# Reading an Antibody Interface on a DUF343 Protein

One arginine stands out at this binding site: a long, positively charged side chain in a loop, with greasy residues before it in the chain and a pair of flexible glycines a few residues after. The target is a protein containing DUF343, from Planctomycetota, and the binder is an antibody Fv with a heavy chain (HC) and a light chain (LC). Every structure and every verdict on binding below is computed, not measured.

Target sequence: MITPDILPILRCPSNGGQLTLADESLIQRVNQAIRDGNARDQLDERVTDPIEGGLINSPADRLYPIRGGIPTLIVDEAIGLTGISEAE

Starting design: VH: QVQLVQSGAEVKKPGASVKVSCKASGYTFTNSYMHWVRQAPGQRLEWMGDINPKDGETGYNQKFKGRVTITRDTSASTAYMELSSLRSEDTAVYYCARQGKGGLDSWGQGTLVTVSS VL: DIVMTQSPLSLPVTPGEPASISCRSRQSKLAPLLQQALAWYLQKPGQSPQLLIYKLSNRASGVPDRFSGSGSGTDFTLKISRVEAEDVGVYYCFQQLLVPLTFGGGTKLEIK

Residues are numbered sequentially along each chain. Binder residues carry the label HC or LC.

The arginine is Arg11 of the target. In the starting design, HC Asp50 forms a salt bridge with it. Other heavy-chain loops cover target residues Ser14 to Gln18 and Ser58. The light chain lies against the target's greasier side: LC Leu33 on Ile2 and Leu73, LC Gln36 on Ile74 and Val75, and LC Leu97, Leu98 and Val99 along Ile9, Leu10 and Arg11. The starting design is the first current lead, and each trial changes whichever design is the current lead at that point.

## Trial 1: LC position 99

Q: In CDR-L3, the mutation is valine 99 to histidine, a small greasy side chain exchanged for a larger, polar ring. How does it fare?

A: It is computed to be strongly unfavorable, and the current lead stays. Valine packs on the target's Ile9 and Arg11, while its backbone hydrogen-bonds with the backbone of Ile9. With histidine, the prediction settles on no reliable pose. A likely reason is that a polar ring suits the greasy surface of Ile9 poorly.

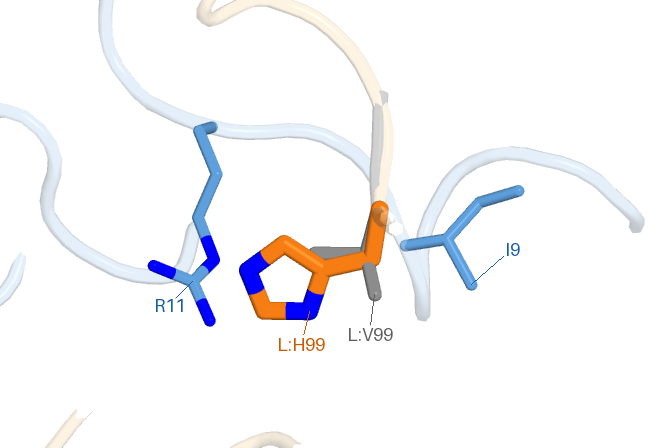
LC valine 99 to histidine, laid onto the earlier design's pose, with the old side chain in gray, the new one in orange and target residues Ile9 and Arg11 in blue. Throughout, dashed lines are the polar contacts of just the one model drawn; the text follows the consensus of the predictions, so the two can differ.

## Trial 2: HC position 100

Q: In CDR-H3, the mutation is glycine 100 to leucine, which adds a branched side chain where there was none. Is there a use for it?

A: The predicted effect is strongly negative, so the current lead is unchanged. The glycine only grazes the target's Ser14 and Asn15, and the leucine variant gives no trustworthy pose. The added bulk may disturb the loop or its fit, though the contacts alone don't settle which.

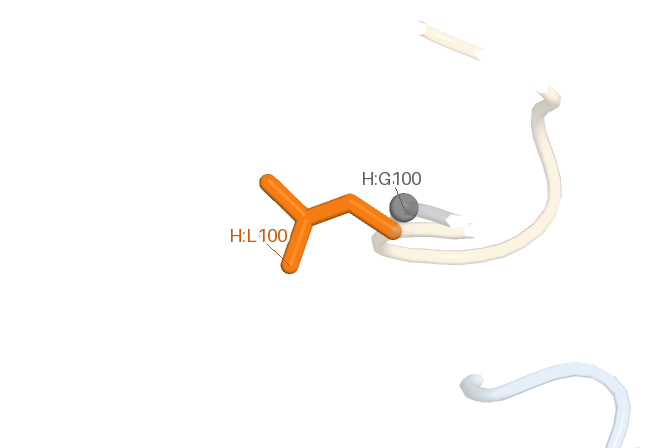
HC glycine 100 to leucine, laid onto the earlier design's pose, with no target residue close enough to be drawn.

## Trial 3: LC position 97

Q: Still in CDR-L3, the mutation is leucine 97 to histidine. Can a polar ring stand in for a greasy chain here?

A: This one is strongly disfavored by the calculation, and the current lead holds. Leucine packs on the target's Leu10, and its backbone pairs with that of Arg11. Once histidine is in place, the binding pose can no longer be predicted with confidence. Putting a polar group against Leu10 is a plausible cause.

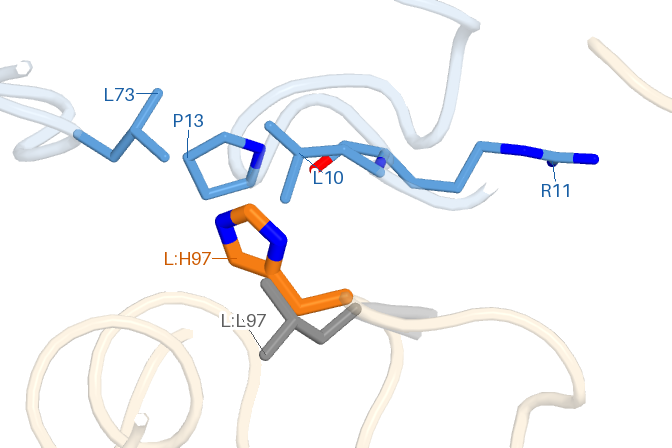
LC leucine 97 to histidine, with target residues Leu10, Arg11, Pro13 and Leu73.

## Trial 4: LC position 33

Q: In CDR-L1, the mutation is leucine 33 to glutamate, trading a greasy side chain for a negatively charged one. What follows?

A: It is computed to be favorable, and the variant becomes the current lead. Leucine packs on the target's Ile2 and Leu73; glutamate keeps only Leu73. Contacts appear elsewhere, however: the backbone of LC Lys29 pairs with that of the target's Met1, LC Leu30 packs on Met1, and the backbone of HC Thr58 hydrogen-bonds to Gln18. These gains may outweigh the lost packing, but the contacts don't show why glutamate would bring them about.

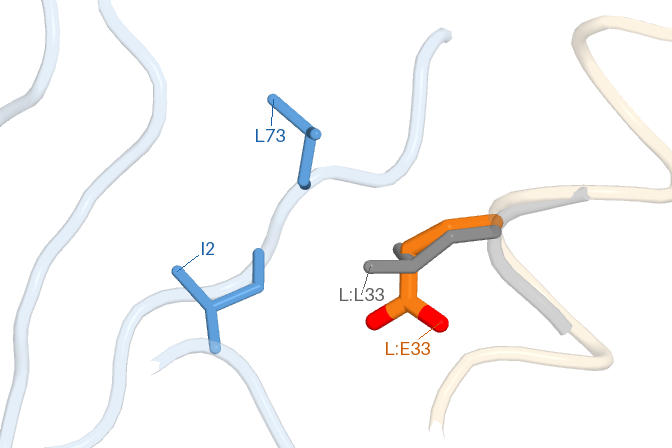
LC leucine 33 to glutamate, with target residues Ile2 and Leu73.

## Trial 5: HC position 57 and LC position 97

Q: Two mutations come together: glutamate 57 to tyrosine in CDR-H2 of HC, and leucine 97 to tryptophan in CDR-L3 of LC. Does the pair help?

A: The predicted effect is strongly negative, and the current lead remains. Before the change, HC Glu57 packs on the target's Gln18, while LC Leu97 packs on Leu10 and pairs through its backbone with Arg11. Afterwards no dependable pose emerges. Tryptophan may simply be too large for leucine's place, but the two mutations can't be separated here.

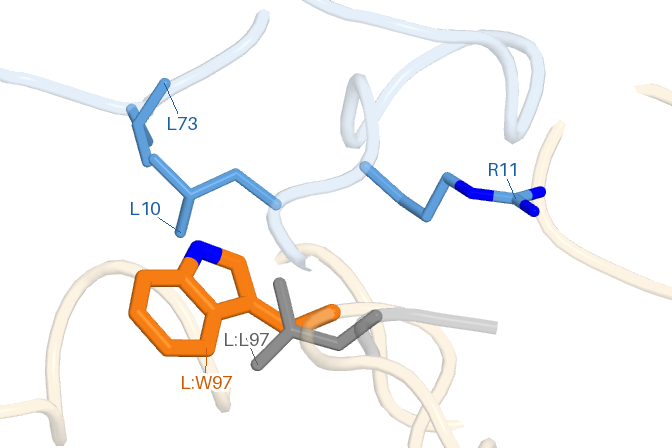
LC leucine 97 to tryptophan, with target residues Leu10, Arg11 and Leu73.

## Trial 6: HC position 58

Q: In CDR-H2, the mutation is threonine 58 to histidine. Does the larger, aromatic side chain matter?

A: The calculation is neutral, and the current lead stays. The backbone of threonine 58 hydrogen-bonds to the target's Gln18; histidine loses that bond and merely brushes the same residue. The bond seems to be worth little in the prediction.

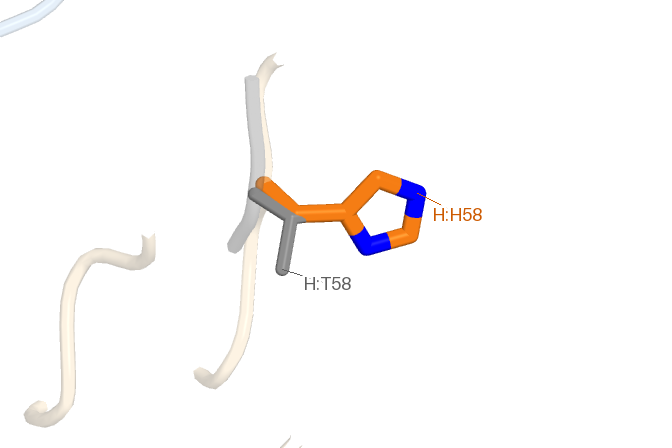
HC threonine 58 to histidine, with no target residue close enough to be drawn.

## Trial 7: HC position 33 and LC position 101

Q: Another pair: tyrosine 33 to histidine in CDR-H1 of HC, and leucine 101 to tyrosine in CDR-L3 of LC. What is the verdict?

A: The pair is strongly disfavored by the calculation, leaving the current lead as it was. HC Tyr33 packs on the target's Gly17, and its side chain hydrogen-bonds to the backbone of Gln18. LC Leu101 has only marginal contact with Arg11. The changed design yields no convincing pose. Histidine's smaller ring may cover the glycine less well, yet the blame can't be divided between the two mutations.

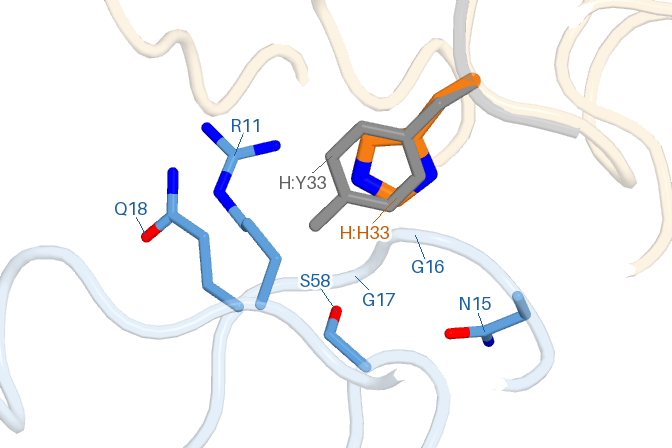
HC tyrosine 33 to histidine, laid onto the earlier design's pose, with target residues Arg11, Asn15, Gly16, Gly17, Gln18 and Ser58.

## Trial 8: HC position 99

Q: In CDR-H3, the mutation is glutamine 99 to phenylalanine, a polar chain replaced by a greasy aromatic ring. Is it an improvement?

A: Yes: it is computed to be favorable, and it becomes the current lead. Both side chains pack on the target's Asn15 and Gly16, so the partners don't change. The backbone hydrogen bond from HC Thr58 to Gln18 disappears, apparently at little cost. A broad aromatic face probably packs better on this glycine-containing stretch than a flexible polar chain.

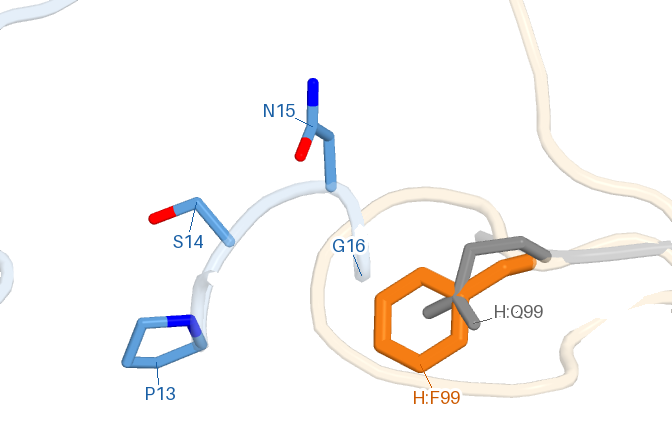
HC glutamine 99 to phenylalanine, with target residues Pro13, Ser14, Asn15 and Gly16.

## Trial 9: HC position 31

Q: In CDR-H1, the mutation is asparagine 31 to phenylalanine. Does an aromatic ring pay off here too?

A: It makes no real difference in the calculation, and the current lead is kept. Asparagine lies at the fringe of the interface, just reaching the target's Pro59, and phenylalanine does no more. An aromatic ring that finds no surface to cover can be expected to add little.

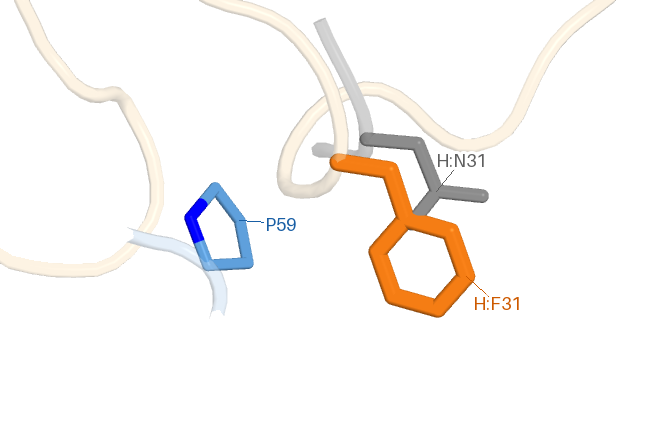
HC asparagine 31 to phenylalanine, with target residue Pro59.

## Trial 10: HC position 33 and LC position 99

Q: Two mutations again: tyrosine 33 to tryptophan in CDR-H1 of HC, and valine 99 to leucine in CDR-L3 of LC. Where does this lead?

A: The combination is favored by the calculation and becomes the current lead. HC Tyr33 packs on the target's Gly17 and hydrogen-bonds to the backbone of Gln18. Tryptophan packs on Arg11, Gly17 and Gln18, and its side chain hydrogen-bonds to the backbone of Ser58 instead. LC Leu99 keeps all of valine's contacts with Ile9 and Arg11, and HC Asn52 now packs on Pro59. Tryptophan's larger surface is a reasonable explanation, but the gain belongs to the pair.

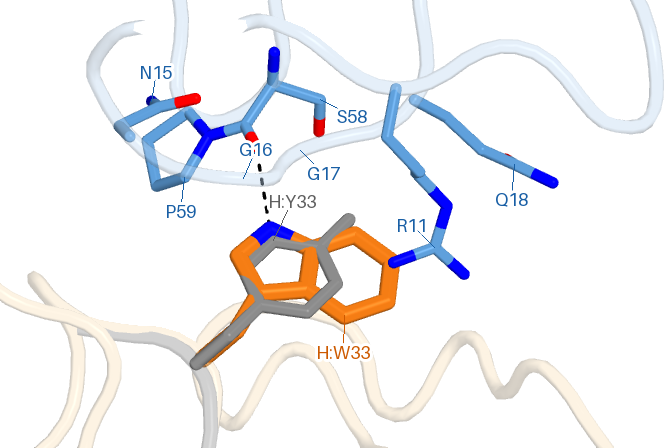
HC tyrosine 33 to tryptophan, with target residues Arg11, Asn15, Gly16, Gly17, Gln18, Ser58 and Pro59.

## Trial 11: HC position 50

Q: In CDR-H2, the mutation is aspartate 50 to isoleucine, which removes a negative charge. What happens?

A: The predicted effect is strongly negative, and the current lead stays in place. Aspartate forms the salt bridge with the target's Arg11. Isoleucine can't, and the binder is now modelled in a different pose, where residue 50 only skims Thr3 and Asp5. Losing the charge partner of Arg11 is the likely reason.

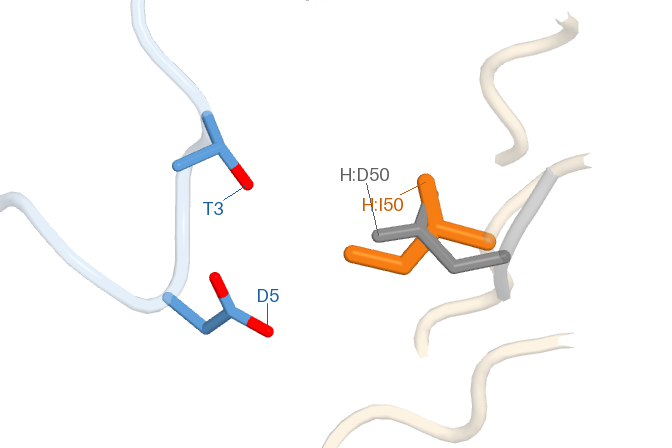
HC aspartate 50 to isoleucine, with the old binder laid onto the new pose and target residues Thr3 and Asp5.

## Trial 12: HC position 55

Q: In CDR-H2, the mutation is aspartate 55 to glutamate, the same charge on a longer chain. Does the length count?

A: The calculation sees no meaningful change, so the current lead carries on. Aspartate has slight contact with the target's Ser58, and glutamate has no lasting contact at all. Nearby, HC Glu57 picks up a hydrogen bond to Ser58. With the charge kept and so little contact at stake, a neutral result is unsurprising.

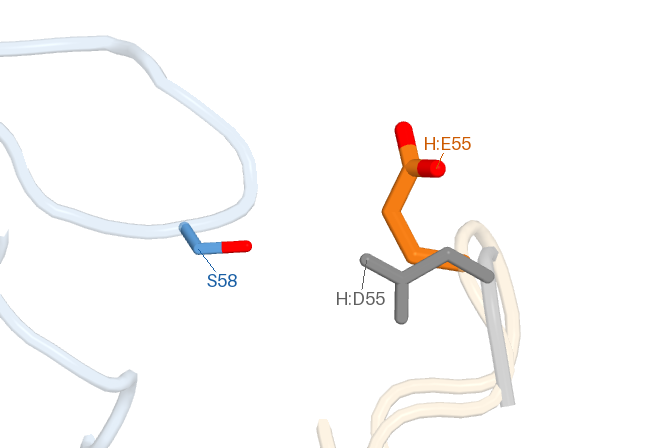
HC aspartate 55 to glutamate, with target residue Ser58.

## Trial 13: LC position 99

Q: In CDR-L3, the mutation is leucine 99 to serine, a greasy side chain cut down to a small polar one. How much does that matter?

A: It is computed to be unfavorable, though less drastically than the variants that lose their pose, and the current lead is retained. Serine keeps the backbone pairing with the target's Ile9 and still packs on it, but no longer packs on Arg11. Elsewhere, HC Trp33 lets go of Arg11, HC Asn52 of Pro59 and LC Gln36 of Pro13, while HC Trp47 gains packing on Arg11. Serine probably offers too little greasy surface.

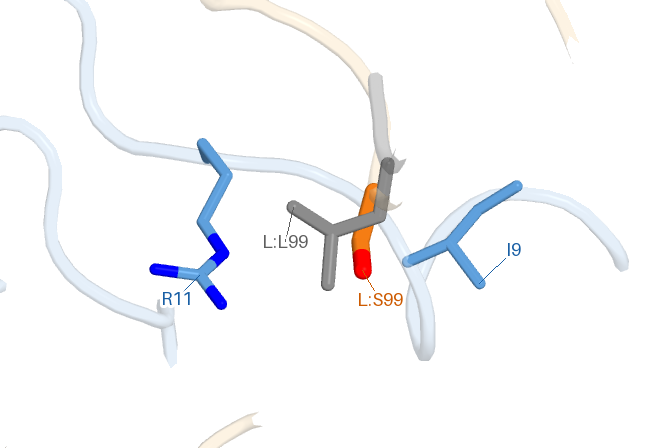
LC leucine 99 to serine, with target residues Ile9 and Arg11.

## Trial 14: HC position 59 and LC position 98

Q: A further pair: glycine 59 to tyrosine in CDR-H2 of HC, and leucine 98 to aspartate in CDR-L3 of LC. Is it tolerated?

A: It is strongly disfavored by the calculation, and the current lead doesn't move. HC Gly59 is only in passing contact with the target's Arg11, whereas LC Leu98 packs on Ile9 and Leu10. The double variant has no credible pose. A negative charge against two greasy residues is a likely problem, but the bulky tyrosine may share the blame.

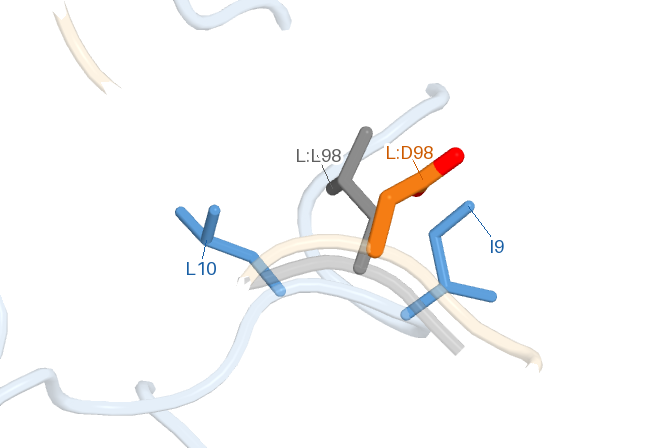
LC leucine 98 to aspartate, laid onto the earlier design's pose, with target residues Ile9 and Leu10.

## Trial 15: LC position 36

Q: In CDR-L1, the mutation is glutamine 36 to tyrosine. Can an aromatic ring replace this polar chain?

A: It can, without gain: the predicted effect is neutral, and the current lead stands. Glutamine packs on the target's Pro13, Ile74 and Val75, and its side chain hydrogen-bonds to the backbone of Leu73 and Val75. Tyrosine gives up those bonds but packs on Leu73 as well. LC Lys55 gains contact with Ser14 but comes near the like-charged Arg62, and the backbone pairing of LC Lys29 with Met1 is lost. Gains and losses seem to balance.

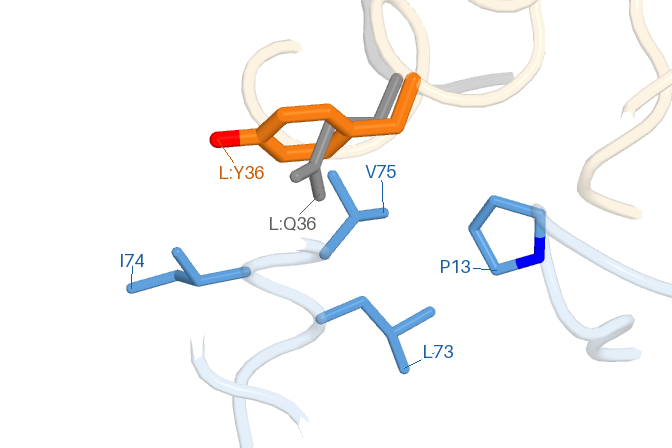
LC glutamine 36 to tyrosine, with target residues Pro13, Leu73, Ile74 and Val75.

The overall best is therefore the lead from trial 10, which carries HC Trp33, HC Phe99, LC Glu33 and LC Leu99. It is computed to be far more favorable than the starting design.

Final design: VH: QVQLVQSGAEVKKPGASVKVSCKASGYTFTNSWMHWVRQAPGQRLEWMGDINPKDGETGYNQKFKGRVTITRDTSASTAYMELSSLRSEDTAVYYCARFGKGGLDSWGQGTLVTVSS VL: DIVMTQSPLSLPVTPGEPASISCRSRQSKLAPELQQALAWYLQKPGQSPQLLIYKLSNRASGVPDRFSGSGSGTDFTLKISRVEAEDVGVYYCFQQLLLPLTFGGGTKLEIK

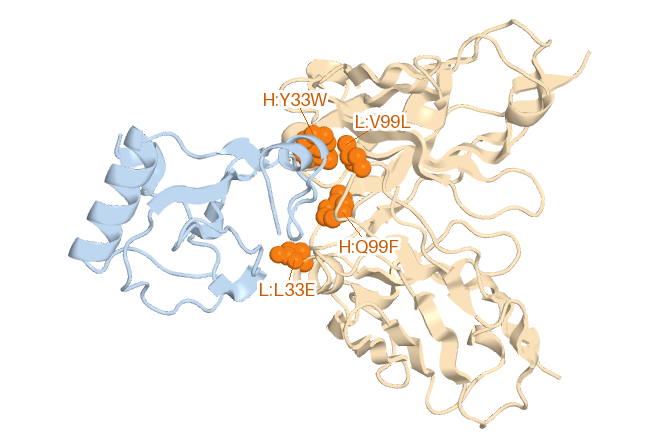
The whole final complex, with the target in pale blue, the binder in pale orange and the side chains that differ from the start as orange spheres.

## What this target wants from a binder

The predictions favor a negative charge facing the target's Arg11. HC Asp50 supplies it, and isoleucine there is strongly disfavored.

Around the glycines, they favor broad aromatic side chains. Phenylalanine at HC 99 improves the prediction on its own. Tryptophan at HC 33 does so only alongside LC Leu99, so its share is uncertain. Aromatic rings are no general remedy: one at HC 31, at the fringe, changes nothing.

Along Ile9 and Leu10, the predictions favor greasy side chains of moderate size at LC 97, 98 and 99. Histidine at 97 or 99 is strongly disfavored, and serine at 99 is plainly worse. Tryptophan at 97 and aspartate at 98 also fail, though each arrives with a second mutation. Greasiness isn't needed everywhere on the light chain, since glutamate at LC 33 is favored over leucine.

LC 36 accepts glutamine or tyrosine about equally, and HC 55 and 58 tolerate the single changes tried. What the predictions advise against is bulk at HC Gly100, polar groups against Ile9 and Leu10, and the loss of the charge that meets Arg11.